The target is a toxin from Yokenella regensburgei.

Target sequence: MDAIFVELPPFERSRALYLSDERFRELQIVLLQNPHAGEVIQHTGGLRKLRFKDVMRGKGTHGGLRIIYYWWQQRMQFLLFTLYNKNEMTDLTKEQCQVLAQLLRQRVRGL

Starting antibody Fv, numbered sequentially along each chain: VH: QVQLVQSGAEVKKPGASVKVSCKAFGYTFTVDEIHWVRQAPGQGLEWVGWIAPRNGKTNYAQKFQGRVTMTRDTSISTAYMELSRLRSDDTAVYYCARLDIILGSLEIWGQGTMVTVSS VL: DIQMTQSPSSVSASVGDRVTIACRASESIDLDLNWYQQRPGKAPQLLIYAASILQSGVPSRFSGSGSGTDFTLTINSLQPEDFATYYCQQYPSDRFTFGGGTKLEIK

Predicted complex (target, then binder):
């Protein structure tokens, strides 16, 4: 399938710290093969959280990354919101989820 | 509680250097950038630069290029800003602030460090 | 670097007034603009991010609007605790810039 990957600023700032270009290409392939691979985050308007291995840290099994994204099917776009490492950062707070959901609404619906 | 605690006030002579510390509490220090912002008496906010604690990468405002050095010690969750060749117009309160990488905003600020440069 | 021009530099108003503060970017920054409030003797506090989203705990009398190059902070029904200086700040650049500030004085 043809799709566009749009990096929002938090993702863009974090990507080089956590992902090589090759690893980012692997992430893109995973999403292209299954746009619904990530689990839906409730109450966010459809944001998804994908678990992705963080080989750059050299940690053991599943010390991996969390990728927060949205599949905008009407425009054939993946919106990449942020990423973080679960071992270094707790899950997104309720406030962070609400903010990401608002950014999604503004980006997709112009609200 | 997430907070940033800065070192105490400094009085310096022109030509000297100052090093301000910023210790992080309540979160994983390597996750977010630390930004430095100063404010001269009666003046507005002036961005000095940032450091990414994970790898030590820095970015400085053009005005400070060549005079400022930002470093960190991840073992004690502390960021540092060193400003050299001080002049009287460097007199300011210097703040550190944590970028919320998800929100793109400086949500958590240190209490500020007054640096006075006088002859 | 992206220049941020803020106006007015100061404004005097009464409790209950509606106050509007403008911020202009030298190039399009889409929605990537933050507003900060700084009370005298205190560190700045985040007020609004992404041009229009209120930080948790910020009263609903505050609102932000705009996109591209022109942005506005509005305070509806001004309160005594709103006496402060307000700064805009752009996010998209690796090198942040602040507006010059707007000092809000209560008559």
């Amino acid at each position: 399938m043809d799709a566009i990957f749009v990096e929002l600023p938090p993702f863009e700032r974090s990507r080089a710290l956590y992902l090589s270009d090759e690893r980012f290409r692997e992430l893109q392939i995973v999403l292209l093969q299954n746009p619904h691979a990530g689990e839906v985050i409730q109450h966010t308007g459809g944001l998804r959280k994908l678990r992705f291995k963080d080989v750059m840290r050299g940690k053991g099994t599943h010390g991996g990354l969390r990728i927060i994204y949205y599949w905008w099917q009407q425009r054939m776009q993946f919106l990449l919101f942020t990423l973080y490492n679960k071992n270094e950062m707790t899950d997104l707070t309720k406030e962070q989820c609400q903010v990401l959901a608002q950014l999604l609404r503004q980006r997709v619906r112009g609200l | 509680q997430v907070q940033l605690v800065q070192s105490g006030a400094e009085v310096k002579k022109p030509g000297a250097s100052v090093k301000v510390s910023c210790k992080a509490f309540g979160y994983t220090f390597t996750v977010d950038e630390i930004h430095w912002v100063r404010q001269a008496p009666g003046q507005g906010l002036e961005w000095v630069g940032w450091i990414a604690p994970r790898n030590g990468k820095t970015n400085y405002a053009q005005k400070f290029q060549g005079r400022v050095t930002m470093t960190r010690d991840t073992s004690i969750s502390t960021a540092y800003m060193e400003l050299s060749r001080l002049r009287s117009d460097d007199t300011a309160v210097y703040y550190c602030a944590r970028l919320d990488i998800i929100l793109g905003s400086l949500e958590i600020w240190g209490q500020g460090t007054m640096v006075t440069v006088s002859s | 670097d992206i220049q941020m021009t803020q106006s007015p530099s100061s404004v005097s108003a009464s409790v209950g007034d509606r106050v509007t503060i403008a911020c202009r970017a030298s190039e399009s920054i889409d929605l990537d603009l933050n507003w900060y409030q700084q009370r005298p003797g205190k560190a700045p506090q985040l007020l609004i991010y992404a041009a229009s989203i209120l930080q948790s705990g910020v009263p609903s009398r505050f609102s932000g609007s705009g996109s591209g190059t022109d942005f506005t902070l509005t305070i509806n029904s001004l309160q005594p605790e709103d006496f402060a200086t307000y700064y805009c700040q752009q996010y998209p650049s690796d090198r942040f810039t602040f507006g010059g500030g707007t000092k809000l004085e209560i008559k």

All structures and binding effects here are computed, and only experiments could confirm them.

What happens when the starting design takes H:T28V/L:Y91N, where H: and L: mark its heavy and light chains? Computed binding goes down. Neither the start nor this variant can be placed reliably on the toxin, so no contacts explain the effect of these changes in CDR-H1 and CDR-L3. The start remains the working design, on which the next variant is built.

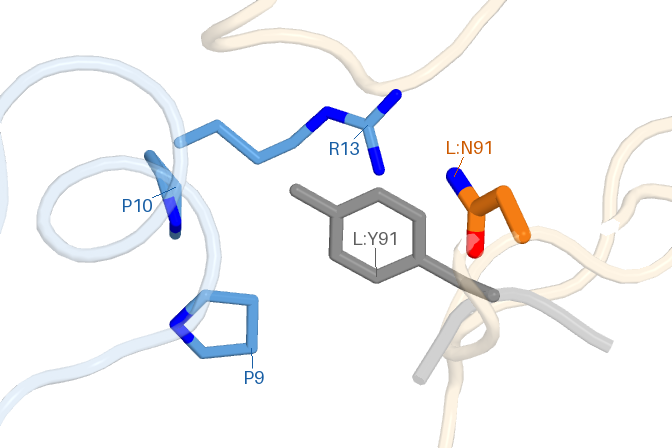
L:Y91N near target P9, P10 and R13, with the old side chain gray, the new one orange and target residues blue. These views use one predicted model apiece and draw its polar contacts as dashes; the discussion ignores those that don't recur across predictions.

How does H:E33Y/L:P92R fare? Computed binding rises sharply, and this becomes the working design. The antibody now has a credible pose, in which H:Y33 of CDR-H1 lies against target R13 and L17 and hydrogen bonds to the R13 backbone. A ring plausibly suits both the leucine and the long arginine side chain. L:R92 in CDR-L3 makes no lasting contact, though the gain cannot be assigned to either change alone.

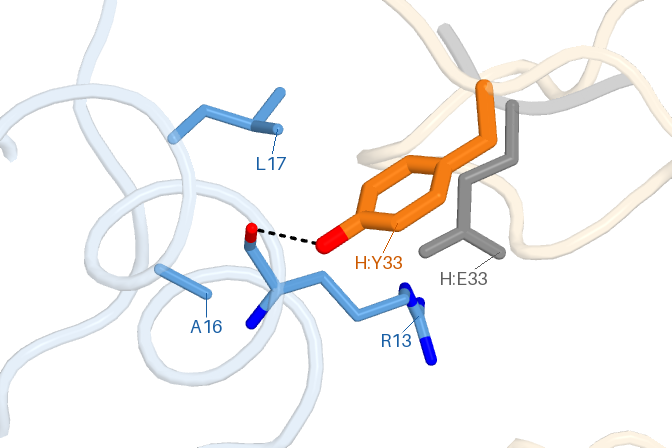
H:E33Y beside target R13, A16 and L17.

What does L:I53L/L:Q55H do in CDR-L2? It is expected to enhance affinity, and both changes are kept. L:I53 rested on target Q102, whereas L:L53 meets the nonpolar V99. L:H55 hydrogen bonds to target E95, where the glutamine had no regular partner. H:L103 and L:Y49 also reach E95, so a closer fit along this target helix may explain the gain.

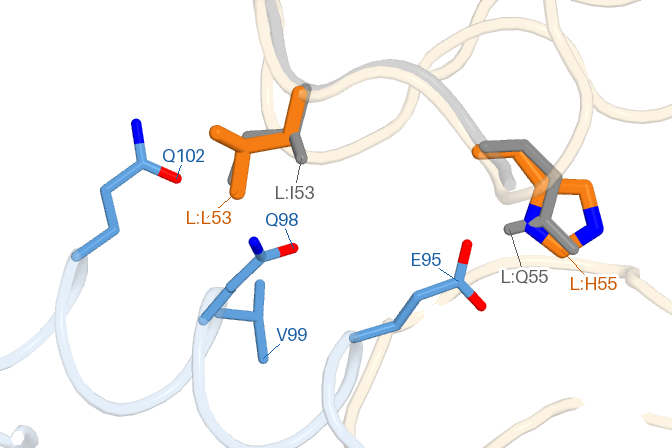
L:I53L/L:Q55H with target E95, Q98, V99 and Q102.

What comes of shortening two side chains with H:L99A/L:D30S? Computed binding falls, so the working design stands. H:L99 in CDR-H3 only grazed target R13, as L:D30 in CDR-L1 did target Q106, and neither replacement keeps a contact. Such faint interactions explain little, although the leucine might support its loop and the aspartate might supply useful charge.

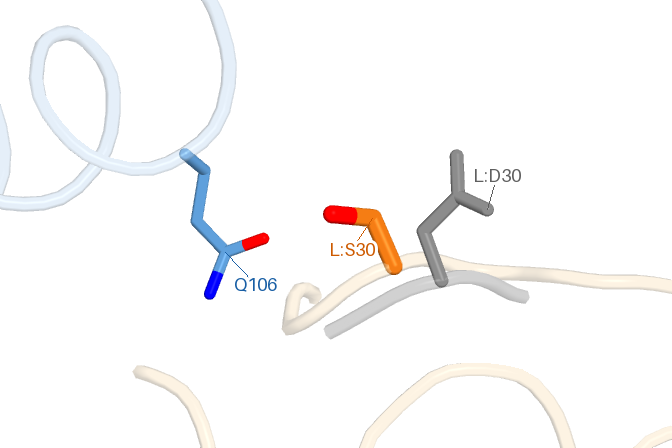
L:D30S near target Q106.

And if two side chains grow, as in H:T28H/L:A50M? Predicted affinity is about the same, and the changes are not kept. H:H28 still leans on target E88 but lacks the threonine's hydrogen bond to its backbone. In CDR-L2, L:M50 covers target Q102 and L103, where alanine only brushed Q102. Target V99 gains H:I102 as a partner and loses L:L53, so gains and losses may cancel.

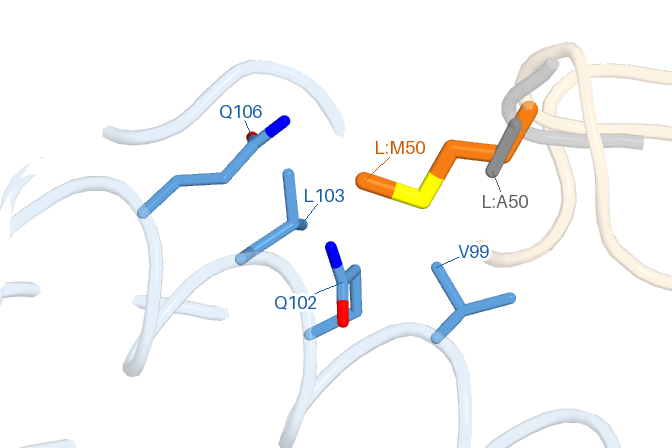
L:A50M among target V99, Q102, L103 and Q106.

How does the interface respond to H:Y33F/H:I101P? Computed binding holds roughly level, leaving the working design in place. H:F33 keeps the contacts with target R13 and L17 without the hydrogen bond. In CDR-H3, H:I101 touched target P10 and S14 and bonded through its backbone to R13; the proline's backbone bonds to target T82 instead. The antibody repositions, gaining a salt bridge from L:D30 to target R107 while giving up CDR-H3 contacts with E95 and Q96.

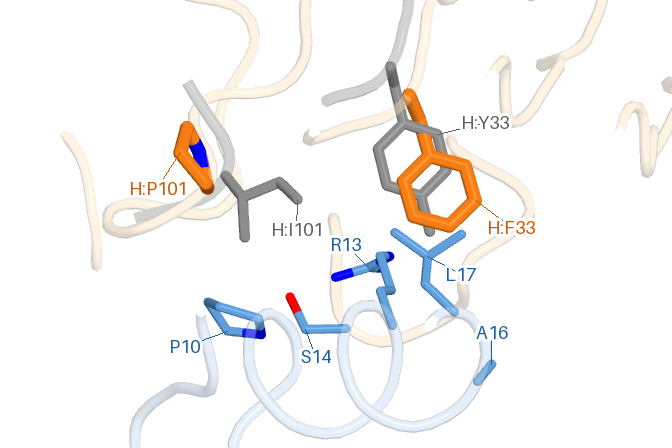
H:Y33F/H:I101P with target P10, R13, S14 and L17.

What about the CDR-H3 neighbors, changed by H:I102N/H:L103Y? This pair is expected to reduce affinity greatly and is set aside. H:I102 nestled against target T82, Q96 and L100, whereas asparagine offers only a hydrogen bond to T82. H:Y103 retains the leucine's contacts with target Q96 and V99 but not E95. Other heavy-chain contacts disappear as light-chain ones form. A likely cost is the lost nonpolar packing at H:102, though the tyrosine's bulk may contribute.

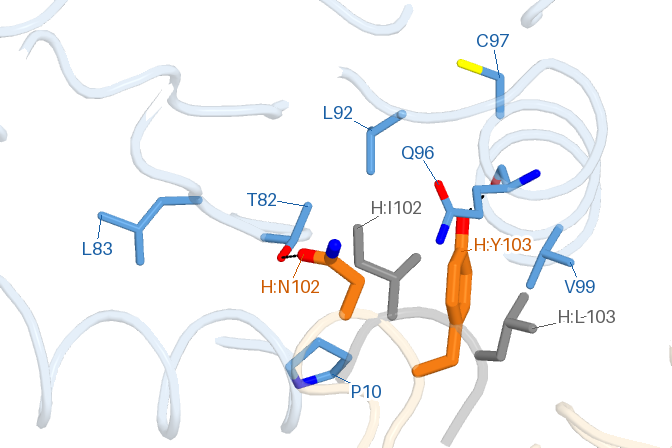
H:I102N/H:L103Y facing target P10, T82, Q96 and V99.

Where does H:T28A/L:Y91L lead? Computed binding goes down, and neither change carries forward. H:A28 still touches target E88 but has no hydroxyl to bond with its backbone. L:L91 skims target R13 much as the tyrosine did, while H:Y33 stops resting against that arginine. Either the missing bond or a looser fit around R13 could be responsible.

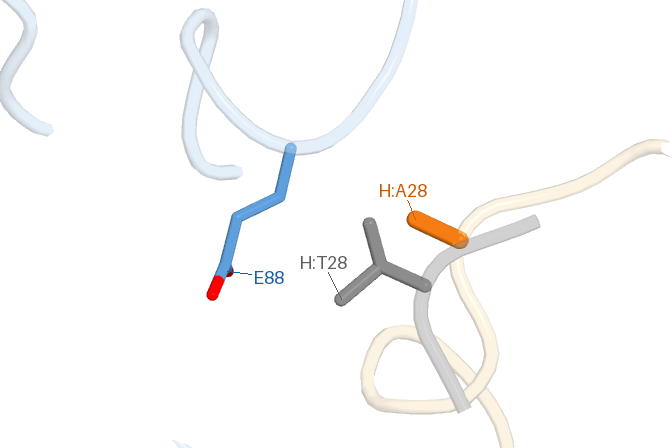
H:T28A next to target E88.

What is the effect of two large aromatics, H:D32Y/L:H55W? They are expected to reduce affinity, so the working design is unchanged. H:D32 in CDR-H1 had a glancing contact with target L17, and the tyrosine finds no partner. L:W55 lies against target E95, but the hydrogen bonds to E95 from histidine and the L:S56 backbone are gone, as is the packing of H:Y33 on target R13. The added bulk seems a poor exchange for these interactions.

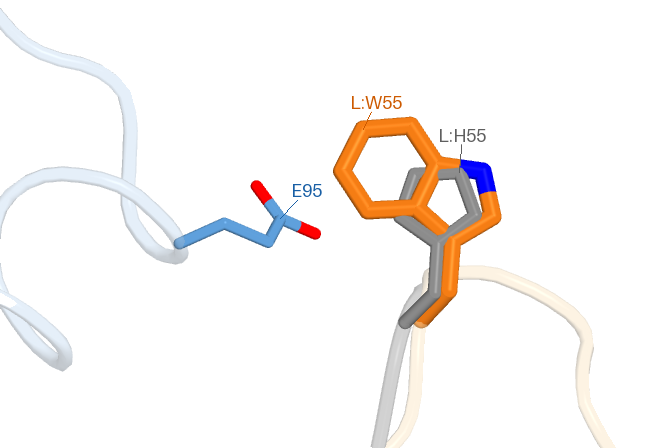
L:H55W beside target E95.

Suppose CDR-H1 takes H:V31W/H:Y33Q: what follows? Computed binding drops steeply, and the variant is discarded. H:W31 extends the valine's contact with target E88 to M89, but H:Q33 hardly reaches target R13 and leaves L17. H:T28 and H:I101 lose contacts too, and H:R54 comes near the similarly charged target R57. Losing the ring at H:33 is a plausible cause, though the tryptophan's effect cannot be separated from it.

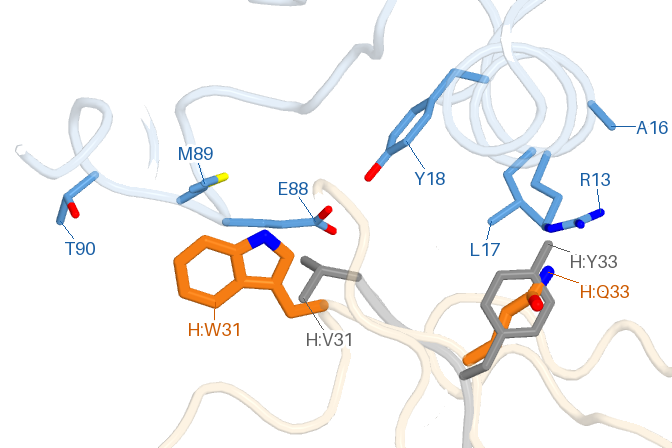
H:V31W/H:Y33Q with target R13, L17, E88 and M89.

How does H:I101E/L:H55N compare with the working design? It is expected to reduce affinity severely and is not adopted. H:I101 sat against target P10 and S14 with a backbone bond to R13, and L:H55 bonded to target E95. The variant has no dependable pose, so its new contacts are unknown. Burying a glutamate may be costly, since a charge must shed water to enter a packed site.

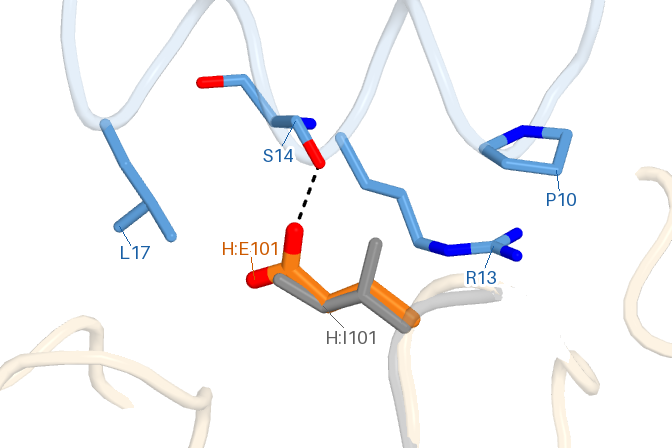
H:I101E near target P10, R13, S14 and L17.

What happens with H:L103T/H:E107G in CDR-H3? Computed binding goes up by a large margin, making this the working design. H:E107 lay close to target E95, and glycine removes that likely repulsion. H:L103 pressed on target E95, Q96 and V99, whereas threonine just grazes P10 and V99.

The antibody also settles differently. H:L99 now rests on target R13, H:I101 trades P10 and R13 for M89 and a backbone bond to T82, and H:D100 loses its bond to target Q96. Charge relief and the new seating may both contribute.

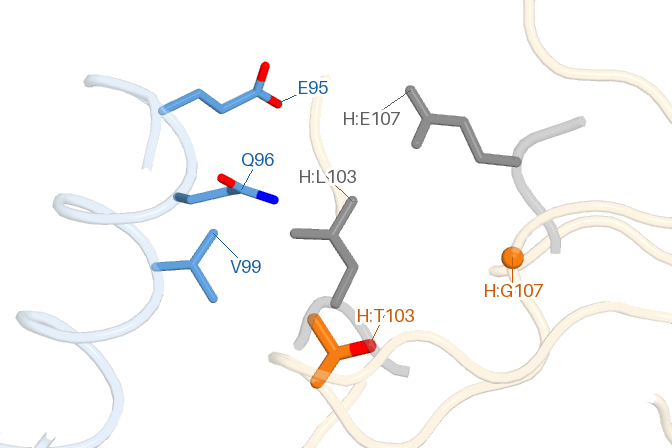
H:L103T/H:E107G alongside target E95, Q96 and V99.

In this pose, what does H:V31L/L:Y91T do? Computed binding falls a long way, so neither change stays. H:L31 meets target E88 as valine did. L:Y91 lay against target P9 and bonded through its backbone to R13, but threonine retains only a faint touch on R13. The neighboring L:R92 backbone also loses its bond to that arginine, suggesting that the tyrosine helps hold CDR-L3 in place.

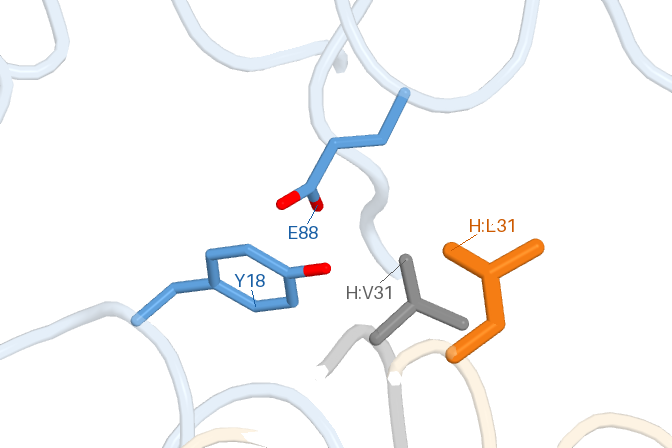
H:V31L near target Y18 and E88.

What if the same leucine comes in H:V31L/H:Y33F? Predicted affinity is essentially unchanged, and so is the working design. H:L31 reaches target M89 as well as E88, and H:T30 gains a hydrogen bond to E88. H:F33 again covers target R13 and L17 without the hydroxyl's bond, so the ring appears to matter most. Since leucine is tolerated here, L:Y91T is the likelier cause of the previous drop.

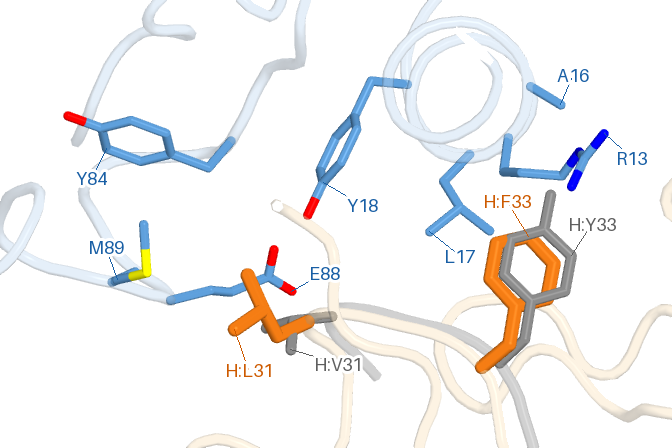
H:V31L/H:Y33F with target R13, L17, E88 and M89.

How does H:Y33P/L:H55Q turn out? It is expected to reduce affinity and is left behind. In the current pose, neither histidine nor glutamine at L:55 holds on to the target. H:P33 loses the tyrosine's interactions with target R13 and scarcely meets L17. Although H:A52 picks up L17, contacts from H:R54, H:L99 and H:I101 are lost. The pattern points toward the proline, without isolating it.

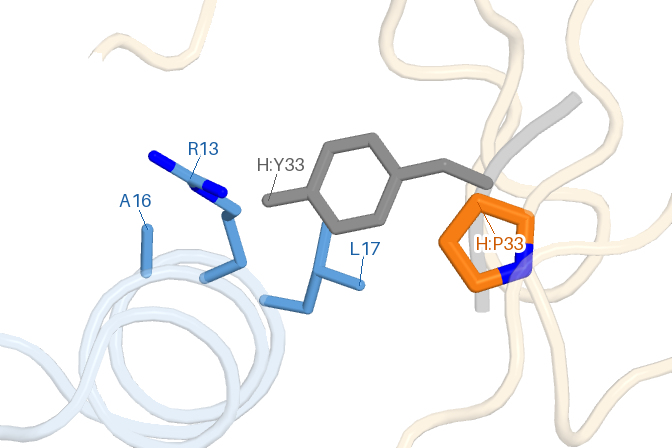
H:Y33P beside target R13, A16 and L17.

What do the smaller side chains of L:L31V/L:D94S bring? Computed binding stays about level, and the working design is retained. L:V31 in CDR-L1 touches target Q106 as leucine did, while L:S94 in CDR-L3 has less contact with target R13 than aspartate had. Other interactions go, including the salt bridge from L:D30 to target R107 and the L:S93 backbone bond to R13. The contacts do not explain why this costs so little.

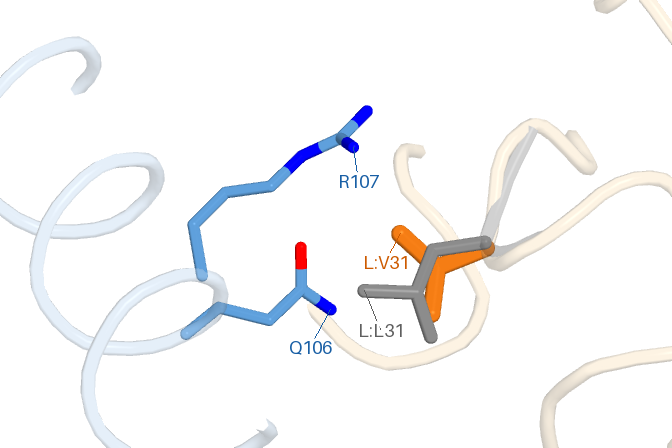
L:L31V near target Q106 and R107.

How does CDR-L2 behave with L:A50Y/L:S56T? Computed binding goes down, and the pair is not kept. The L:A50 backbone bonded to target Q106, whereas tyrosine lies on Q102 and L103. L:T56 preserves serine's hydrogen bond to target E95 and adds one from its backbone. The antibody moves, taking H:I101 from target T82 and M89 back toward R13 and S14. The rigid ring may push it out of a more favorable seating.

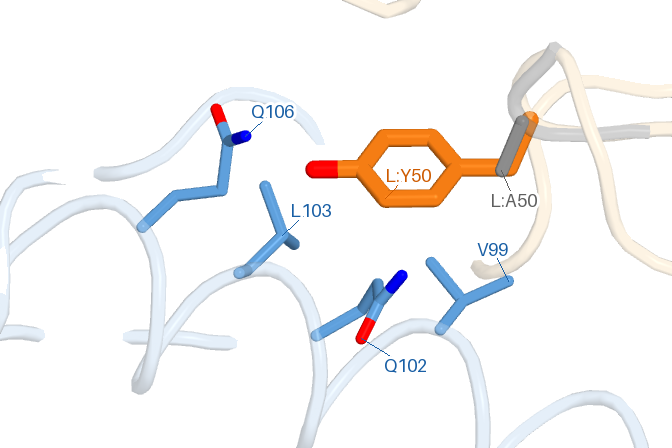
L:A50Y with target V99, Q102, L103 and Q106, the old binder overlaid on the new pose.

What results from H:Y33D/H:I101Y? The pair is expected to reduce affinity, so the working design stands. H:D33 forms a salt bridge with target R13 in place of the ring's packing and hydrogen bond. H:Y101 keeps the isoleucine's contacts with target T82 and M89 and adds Y84. H:V31 and H:W50 gain contacts, while H:T28, H:R54 and H:L99 lose some. An exposed charge pair may not repay the loss of a ring spanning R13 and L17.

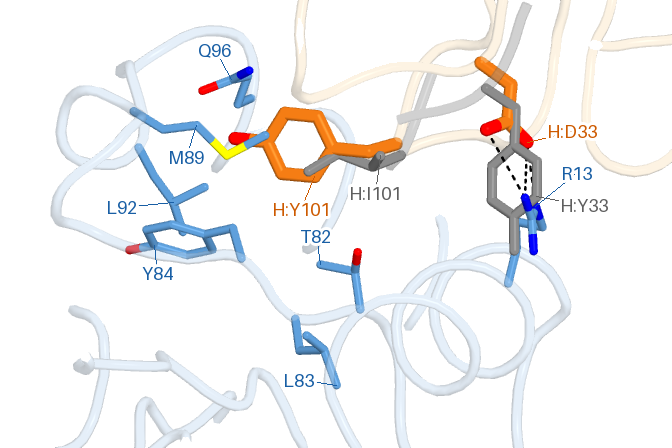
H:Y33D/H:I101Y among target R13, T82, Y84 and M89.

The best design overall carries H:E33Y/H:L103T/H:E107G/L:I53L/L:Q55H/L:P92R, with a confidently modelled interface and computed binding far above the start.

Its sequence is: VH: QVQLVQSGAEVKKPGASVKVSCKAFGYTFTVDYIHWVRQAPGQGLEWVGWIAPRNGKTNYAQKFQGRVTMTRDTSISTAYMELSRLRSDDTAVYYCARLDIITGSLGIWGQGTMVTVSS VL: DIQMTQSPSSVSASVGDRVTIACRASESIDLDLNWYQQRPGKAPQLLIYAASLLHSGVPSRFSGSGSGTDFTLTINSLQPEDFATYYCQQYRSDRFTFGGGTKLEIK

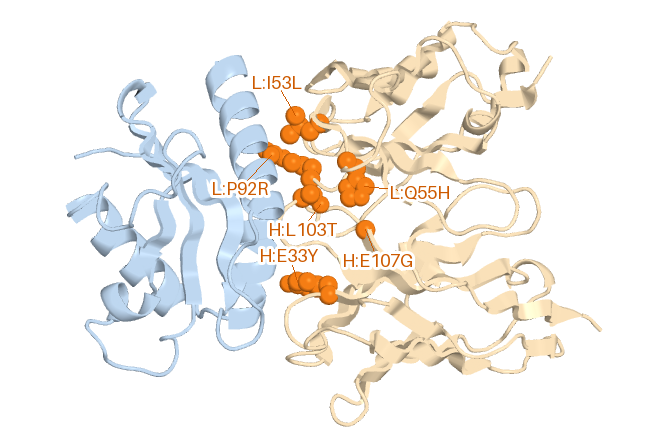
The whole final complex, with the target pale blue, the binder pale orange and side chains that differ from the start as orange spheres.

The predictions favor a binder that surrounds target R13. An aromatic ring at H:33, either tyrosine or phenylalanine, covers R13 and L17, with leucine at H:99 also against the arginine. Tyrosine at L:91 rests on target P9 while the CDR-L3 backbone bonds to R13. In CDR-H3, they favor a nonpolar residue at H:101, with isoleucine near target M89, and isoleucine at H:102 against target T82, Q96, V99 and L100.

Along the target helix from E95 to R107, the preferred combination has threonine at H:103, glycine at H:107 and a small L:A50, with L:Y49 and L:L53 providing packing and L:S52 and L:S56 providing hydrogen bonds. At target E88, threonine at H:28 bonds to the backbone and H:R54 supplies an opposite charge.

The computed results argue against removing the rings at H:33 and L:91, putting charged or polar side chains at H:101 and H:102, placing an acid near target E95, or adding large aromatics at H:32, L:50 and L:55. Because the changes come in pairs, each single-position preference is an inference, and an extra contact alone does not promise higher predicted affinity.